The target is a bacterial sulfurtransferase.

Target sequence: MQPLQVAAGVATVGELEVIELLDRGAALVDTRVPDSRSGVSLPGAVNIPHDDIVERKGELDTARTTIVFCNGPQCPQSPDAIRKLIDAGYPASALAYYRGGLHDWATLGFPLASV

Starting minibinder sequence: DEEEEEEGPSGFWRRIRRRFRRLMRRLLRKFGEDEAARIAEEARARGLSARELARRLLSNPSLRRAAERIAGPSSLFEYKFRAIADAFAQYLMQ

Folding the sequences together gives this model.
């Protein structure tokens, strides 16, 4: 199980908070590598694998919250992405960790997107 | 619930929020509204986050029973229950 807090200053969020943030225009980033995705993601997610996220951080907007997720609480990909972004100077306050990930989202019956 | 007539992402997320709320209200009725209110009040008084409350709810036998009635018996129930407890904690702390 990944820790509840992956880095100082980065909020850990649940499904309701994800929904509210997205309603307010937050970005949603699926940090899974292709082999981990099983052909589905959350609606509106952009896939930036955790290995590439520092190289591609220019695609992110520090003026809005970026929610990062992967498969679920045992999945290390989004914690890794967060730590890499922090180490590269990305503001922690602009990140949110959706720990429940794809699996909890699906378990609760929320819609998925094909990828 | 297609509020797509209002065009835009807020209609989509309102539908998802409504689905979430319906599931949580079913769970609340099985769990007990008075007990849920006491738990939420105590959690706020202690300054617990929704995540901390969820951890405590995993050991609550009334919530386990209520979740089982809604989700049904399953070899995967423990994984489902963790997700359900997390969601219920979020709902109670709103």
């Amino acid at each position: 199980m990944q820790p509840l807090q992956v880095a100082a200053g980065v909020a850990t969020v649940g499904e309701l908070e994800v929904i509210e943030l997205l309603d307010r225009g937050a970005a949603l980033v699926d940090t899974r590598v292709p082999d981990s995705r099983s052909g589905v993601s959350l609606p509106g997610a952009v896939n930036i694998p955790h290995d590439d996220i520092v190289e591609r951080k220019g695609e992110l907007d520090t003026a809005r919250t970026t929610i990062v997720f992967c498969n679920g609480p045992q999945c290390p990909q989004s914690p890794d992405a967060i730590r890499k972004l922090i180490d590269a100077g990305y503001p922690a306050s602009a990140l949110a960790y959706y720990r429940g990930g794809l699996h909890d989202w699906a378990t609760l019956g929320f819609p998925l997107a094909s990828v | 619930d297609e509020e797509e007539e209002e065009e835009g992402p807020s209609g989509f997320w309102r539908r998802i929020r409504r689905r979430f709320r319906r599931l949580m209200r079913r769970l609340l009725r099985k769990f007990g509204e008075d007990e849920a209110a006491r738990i939420a009040e105590e959690a706020r008084a202690r300054g617990l986050s929704a995540r901390e409350l969820a951890r405590r709810l995993l050991s609550n036998p009334s919530l386990r029973r209520a979740a089982e009635r809604i989700a049904g018996p399953s070899s995967l129930f423990e994984y489902k229950f963790r997700a359900i407890a997390d969601a219920f904690a979020q709902y109670l702390m709103q």

All structures and outcomes were computed rather than measured, with each effect drawn from comparing predicted interfaces.

## Trial 1: F20L+K80R+A83E

In the binder's first helix, Phe20 lay against target Leu16 and Phe110. In its fifth, Lys80 touched target Thr107, and Ala83 touched target Asp104 and Thr107.

The F20L+K80R+A83E variant was predicted to bind far worse, so the starting sequence remained the working design. The variant could not be placed reliably on the target. Glu83 may have been repelled by target Asp104, but the three swaps were not tested separately.

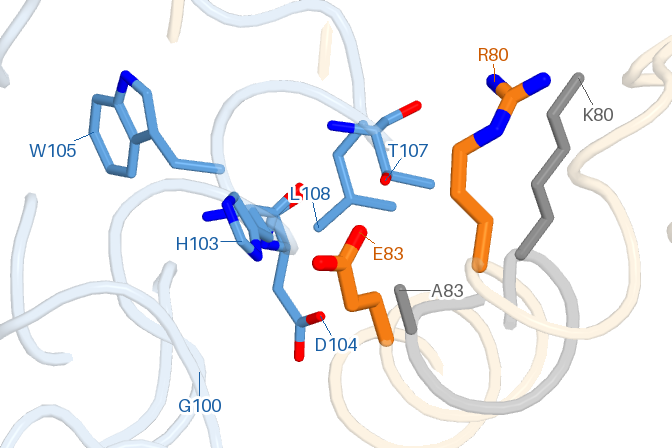
A83E and K80R, overlaid on the earlier pose near target Asp104 and Thr107, with old side chains gray, new ones orange and target residues blue. Dashes in these pictures mark polar contacts in a single prediction; a bond that most other predictions lack is treated as absent in the text.

## Trial 2: R82K+A87V+Q90H

Along the binder's fifth helix, Arg82 touched target Pro73 and formed a salt bridge with Asp104, while Ala87 met target Leu108. Binder Gln90 rested on target Gly14 and hydrogen-bonded to Glu15 and to the backbone of Glu15 and Leu16.

R82K+A87V+Q90H seemed to diminish predicted affinity greatly and was dropped. No dependable binding position emerged. Histidine probably could not reproduce glutamine's hydrogen bonds, though the shorter lysine or bulkier valine could also have contributed.

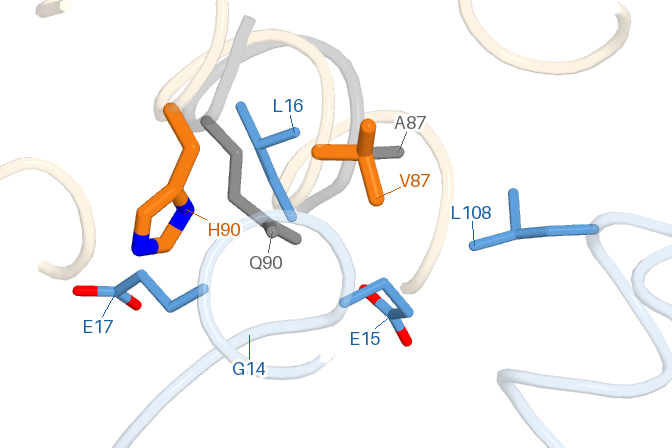
Q90H and A87V, overlaid on the earlier pose near target Gly14, Glu15, Leu16 and Leu108.

## Trial 3: A87S+Q90N

These swaps made binder Ala87 polar beside target Leu108 and shortened the Gln90 side chain that reached target Glu15 and Leu16.

With A87S+Q90N in place, predicted binding fell steeply, and neither swap was kept. The complex was too uncertain to assign contacts. Asparagine's amide may have fallen short of the target backbone, and serine may have suited the neighboring leucine poorly.

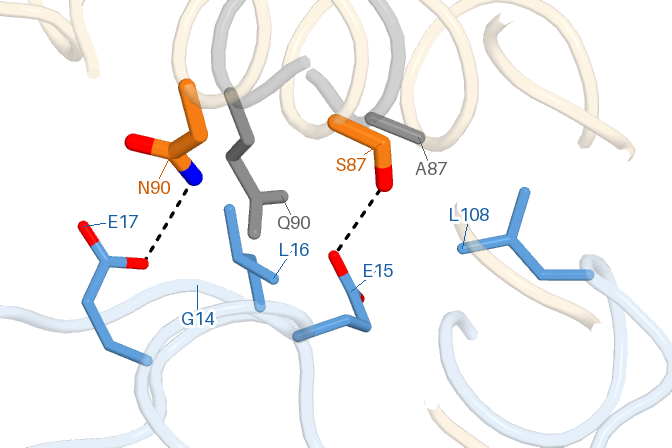
Q90N and A87S with target Gly14, Glu15, Leu16 and Leu108.

## Trial 4: S10A+F12H+W13H

In the binder's first helix, Ser10 grazed target Asp23, Phe12 lay on target Pro43 and Pro111, and Trp13 sat among target Ile19, Leu22, Asp23 and Trp105.

The model indicated that S10A+F12H+W13H severely weakened the interface, and the set was discarded. No reliable bound arrangement was found. Smaller, more polar histidines were probably poor substitutes on this largely hydrophobic surface.

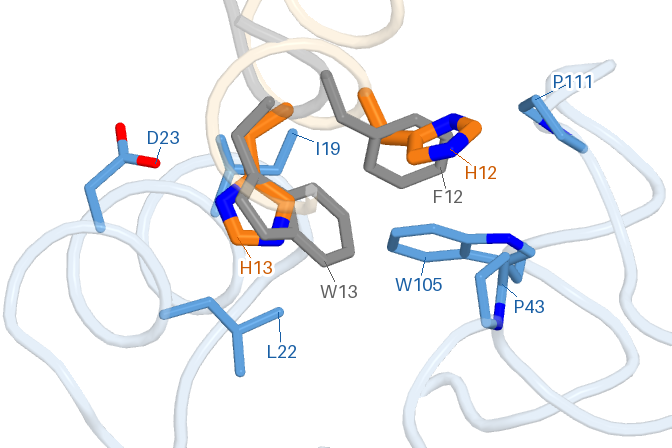
W13H and F12H with target Ile19, Leu22, Pro43, Trp105 and Pro111.

## Trial 5: R51Q

Arg51, in the binder's third helix, touched target Leu4 and Thr12 and hydrogen-bonded to the Thr12 backbone.

For the R51Q variant, the computed interface was better, and it became the working design. Gln51 kept only the contact with target Leu4, while binder Arg19 gained one with target Pro111. The hydrogen bond was evidently dispensable. A shorter, neutral side chain may have fitted more easily, but the contacts did not clearly explain the gain.

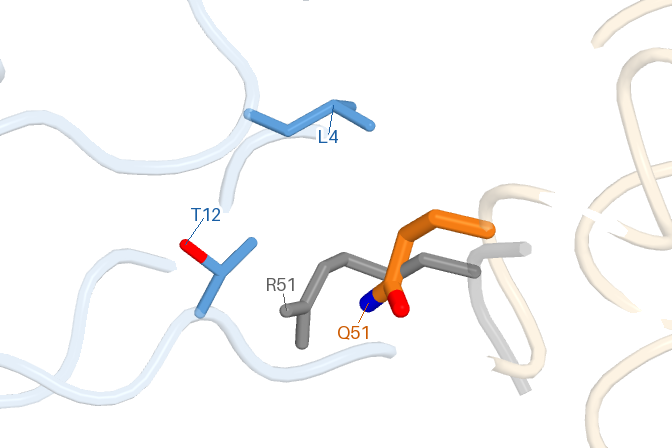
R51Q with target Leu4 and Thr12.

## Trial 6: A83I+A87S

Both binder alanines faced the target closely, Ala83 at target Asp104 and Thr107 and Ala87 at target Leu108.

In the prediction, A83I+A87S appeared to cut affinity sharply, and the pair was rejected. Ile83 additionally reached target Leu108, while Ser87 only brushed target Glu15 and Leu108. Binder Phe12 gained target Pro111, but binder Arg19, Tyr79 and Lys80 lost their packing against target Phe110, His103 and Thr107, respectively. Isoleucine may have wedged the surfaces apart, although serine could share the blame.

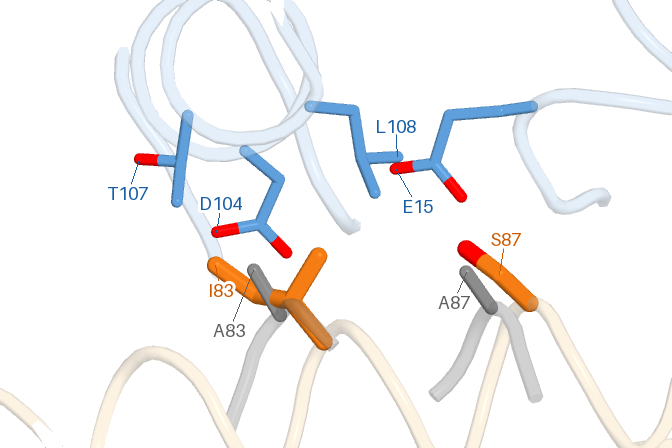
A83I and A87S with target Glu15, Asp104, Thr107 and Leu108.

## Trial 7: I16M+L76D+Y79M

Binder Ile16 sat against target Ile19, Trp105, Phe110 and Pro111. Binder Tyr79 touched and hydrogen-bonded to target His103, while Leu76, in a binder loop, had no lasting target contact.

Modelled binding rose with I16M+L76D+Y79M, and all three were carried forward. Met16 touched target Ile19 and Pro111, Met79 met target His103 without the hydrogen bond, and Asp76 found no steady partner. Binder Trp13 gained contact with target Ile19, and binder Arg19 lost target Pro111. Flexible methionines may have settled better, or aspartate may have suited the loop, but no swap was isolated.

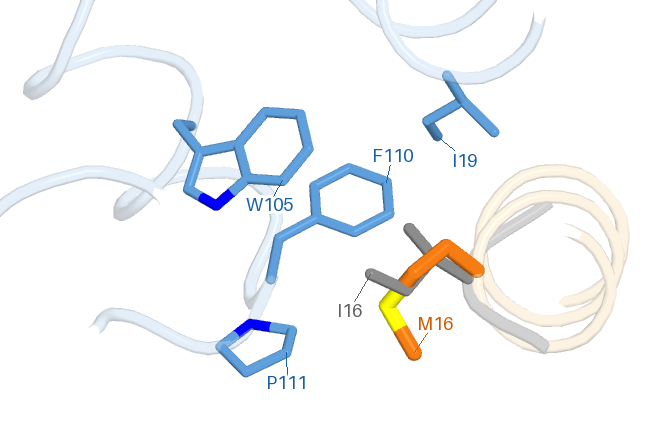
I16M with target Ile19, Trp105, Phe110 and Pro111.

## Trial 8: A50S+E78P

Neither Ala50, in the binder's third helix, nor Glu78, in its fifth, touched the target consistently.

According to the model, A50S+E78P strengthened the interface, and both joined the working design. The new residues also lacked steady target contacts, leaving the gain unexplained. One possibility is that proline, near the start of the fifth helix, helped set that helix's position.

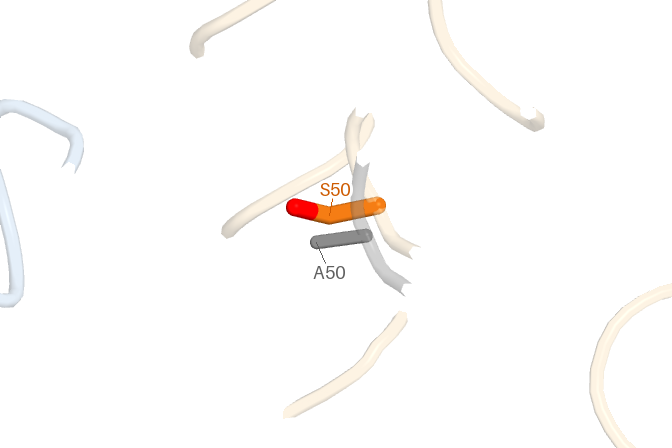
A50S, with no target residue close enough to draw.

## Trial 9: R19E

Arg19, in the binder's first helix, hydrogen-bonded to the backbone of target Gly109 and leaned on Phe110.

The R19E variant was expected to bind worse and was set aside. Glu19 only skimmed target Phe110 and Pro111, and binder Trp13 lost contact with target Trp105. Unlike arginine, glutamate cannot donate a hydrogen bond to a backbone carbonyl, which likely contributed to the loss.

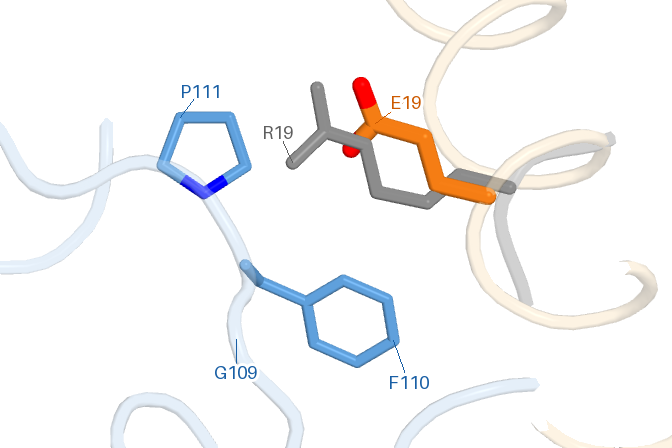
R19E with target Gly109, Phe110 and Pro111.

## Trial 10: R19E+L23R+L27V

Along the binder's first helix, Arg19 engaged target Gly109 and Phe110, Leu23 touched target Leu108, and Leu27 had no regular target partner.

R19E+L23R+L27V seemed to leave predicted affinity about intact and was not adopted. Glu19 made no steady contact, but Arg23 lay against target Gly109 and hydrogen-bonded to the backbone of Leu108 and Gly109. Since R19E alone had fared worse, an arginine one turn along plausibly took over the backbone bonding, though L27V may also have mattered.

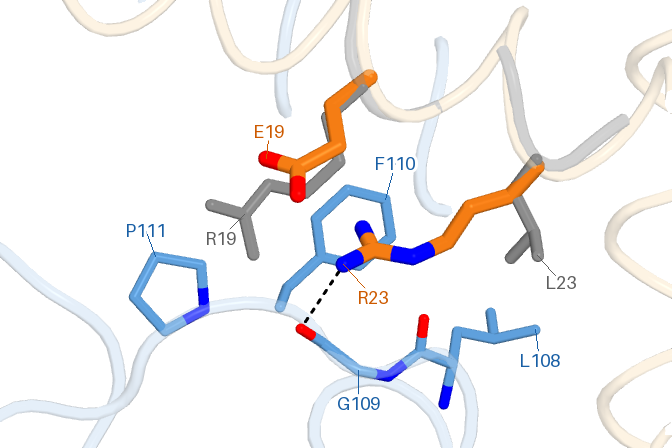
L23R and R19E with target Leu108, Gly109, Phe110 and Pro111.

## Trial 11: E3D+R19E+I39A

Binder Arg19, the partner of target Gly109 and Phe110, was swapped together with Glu3 in a binder loop and Ile39 in the second helix. Neither of those two had a steady target contact.

With E3D+R19E+I39A in place, computed binding fell, and the working design stood. None of the new residues engaged the target consistently, although binder Met16 gained target Trp105. The likely cost was again the hydrogen bond to target Gly109, with nothing to replace it.

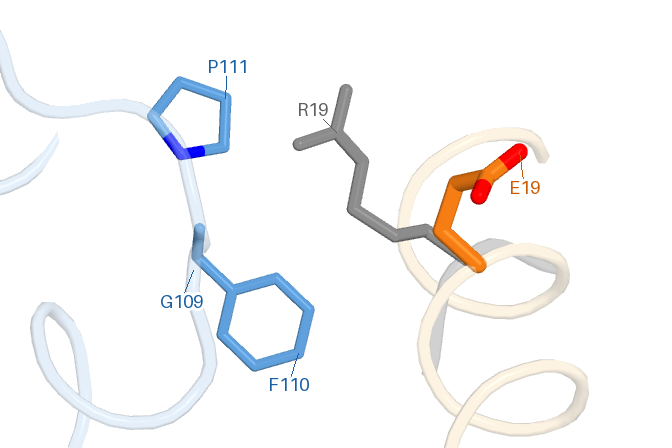
R19E with target Gly109, Phe110 and Pro111.

## Trial 12: R44K

Arg44, in the binder's second helix, made no sustained contact with the target.

The model suggested that R44K left the interface essentially unchanged, and arginine was retained. Lys44 likewise had no steady partner, so keeping the charge at this position probably disturbed little.

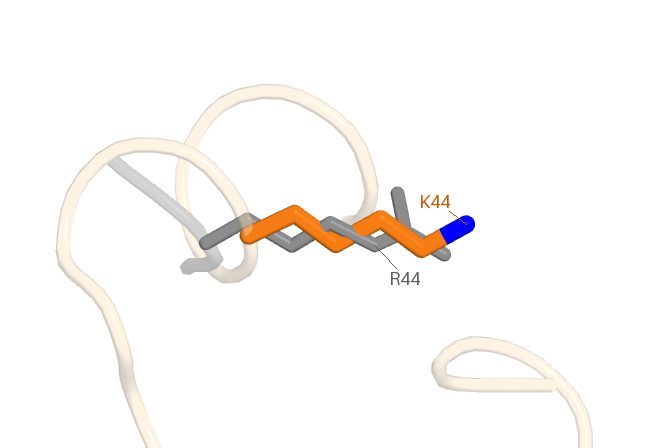
R44K, with no target residue near enough to show.

## Trial 13: L23R

Binder Leu23, which rested on target Leu108, was swapped this time with binder Arg19 still present.

For the L23R variant, the predicted interface was worse, so leucine stayed. Arg23 again touched target Gly109 and bonded to the backbone of Leu108 and Gly109, but binder Arg19 lost its hold on target Gly109 and Phe110. Together with trial 10, this suggested that the two arginines competed for a stretch of backbone with room for one.

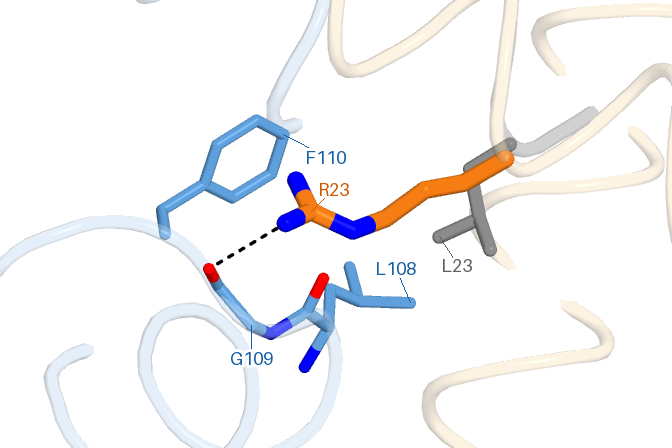
L23R with target Leu108, Gly109 and Phe110.

## Trial 14: K80H

Lys80, in the binder's fifth helix, lay against target Thr107.

K80H appeared to lower modelled affinity and was not kept. His80 still touched target Thr107, so the contacts did not explain the decline. Lysine's flexibility or positive charge may have suited the site better than a rigid, mostly neutral ring.

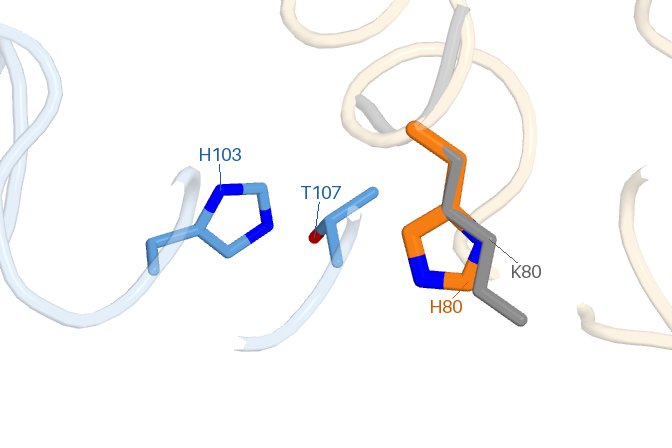
K80H with target His103 and Thr107.

## Trial 15: L23I+R82H

Binder Leu23 touched target Leu108, while binder Arg82 lay on target Pro73 and paired with the charge of Asp104.

Predicted binding dropped sharply with L23I+R82H, and the pair was discarded. Ile23 only grazed target Leu108, and His82 had just a faint contact with target Met1. Histidine lacks arginine's reach and dependable charge, so the lost salt bridge was a likely cause, alongside looser packing at binder position 23.

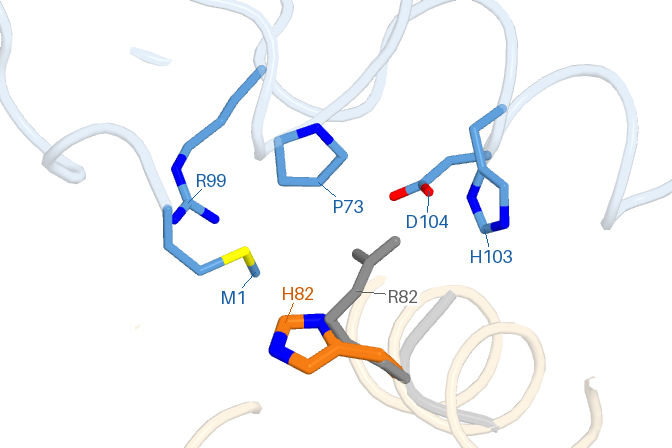
R82H with target Met1, Pro73 and Asp104.

## Trial 16: F20M+A83L

In the working design, Phe20 touched target Glu15, Leu16 and Phe110, and Ala83 sat against target Asp104 and Thr107.

The model had F20M+A83L weakening the interface greatly, and neither swap was adopted. Met20 traded target Glu15 for Ile19, and Leu83 added target Leu108. Binder Trp13 gained packing against target Pro43, as did binder Arg17 against target Glu20 and Asp23. However, binder Arg19 and Leu23 lost their contacts along target Leu108, Gly109 and Phe110. Extra bulk at position 83 or loss of the aromatic ring may have shifted the binder.

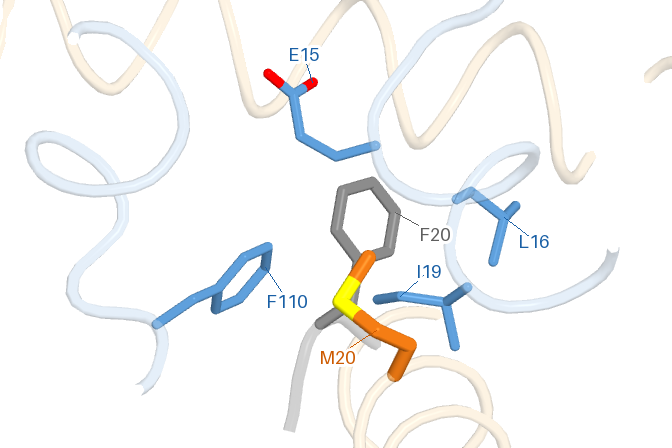
F20M with target Glu15, Leu16, Ile19 and Phe110.

## Trial 17: L23F+K80Q+A83F

Binder Leu23 met target Leu108, Lys80 met target Thr107, and Ala83 met target Asp104 and Thr107.

The L23F+K80Q+A83F variant was predicted to bind far worse and was dropped. Its position on the target was uncertain. Glutamate, isoleucine, leucine and phenylalanine at binder position 83 had now all accompanied large losses. That suggested a tight space, although each had come with other swaps.

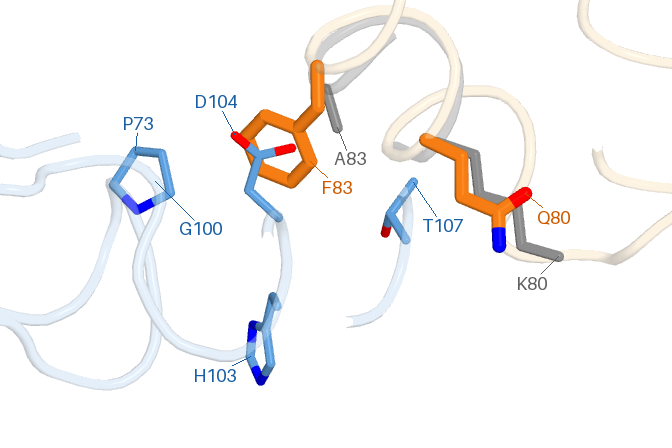
A83F and K80Q with target Pro73, His103, Asp104 and Thr107.

## Trial 18: S10Y+R14Q

Ser10 and Arg14, in the binder's first helix, each made only glancing contact with target Asp23.

S10Y+R14Q seemed to leave computed affinity much as it was, and the working design was retained. Tyr10 and Gln14 touched target Asp23 just as lightly, which suggested tolerant positions at the rim of the interface.

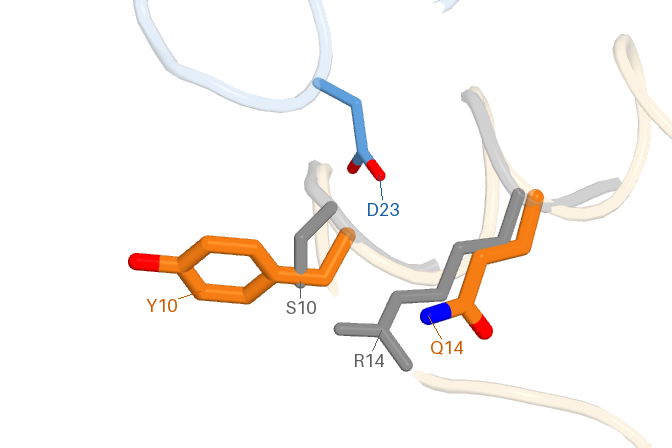
S10Y and R14Q with target Asp23.

## The final design and what the predictions favored

The best design came from trial 8 and carried I16M+A50S+R51Q+L76D+E78P+Y79M. It was predicted to bind far better than the start, with a confidently modelled interface.

Final sequence: DEEEEEEGPSGFWRRMRRRFRRLMRRLLRKFGEDEAARIAEEARARGLSSQELARRLLSNPSLRRAAERIAGPSSDFPMKFRAIADAFAQYLMQ

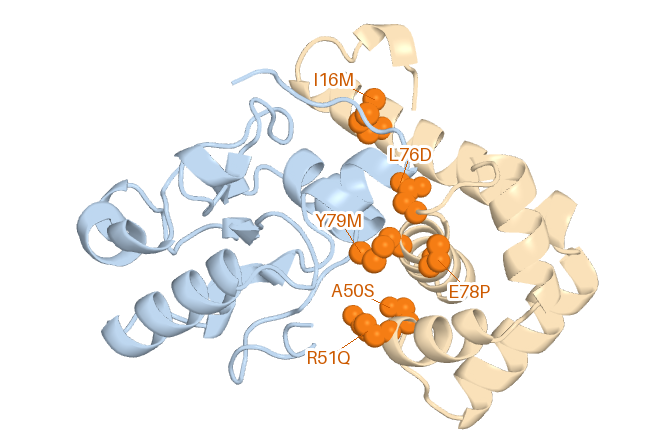
The final complex, with the target pale blue, the binder pale orange and side chains that differ from the start as orange spheres.

The binder's first and fifth helices carried most of the interface. On the first, the predictions favored large hydrophobic side chains: Phe12, Trp13, Met16, Phe20 and Leu23 covered a target surface including Leu16, Ile19, Leu22, Pro43, Trp105, Leu108, Phe110 and Pro111. Beside them, binder Arg17 formed a salt bridge with target Asp23, and binder Arg19 hydrogen-bonded to the backbone of target Gly109.

On the fifth helix, the favored pattern was small alanines at 83 and 87, close against target Asp104, Thr107 and Leu108, flanked by longer side chains. Binder Met79 reached target His103, Lys80 reached target Thr107, Arg82 paired with target Asp104, and Gln90 bonded to the backbone of target Glu15 and Leu16. On the third helix, glutamine was preferred to arginine at 51, beside target Leu4.

Among single binder swaps, the predictions argued against glutamate at 19, histidine at 80 and a second arginine at 23. Combined swaps, where the cause was less certain, argued for avoiding larger residues at 83, serine or valine at 87, asparagine at 90, leucine or methionine at 20, and histidine at 12, 13, 82 or 90.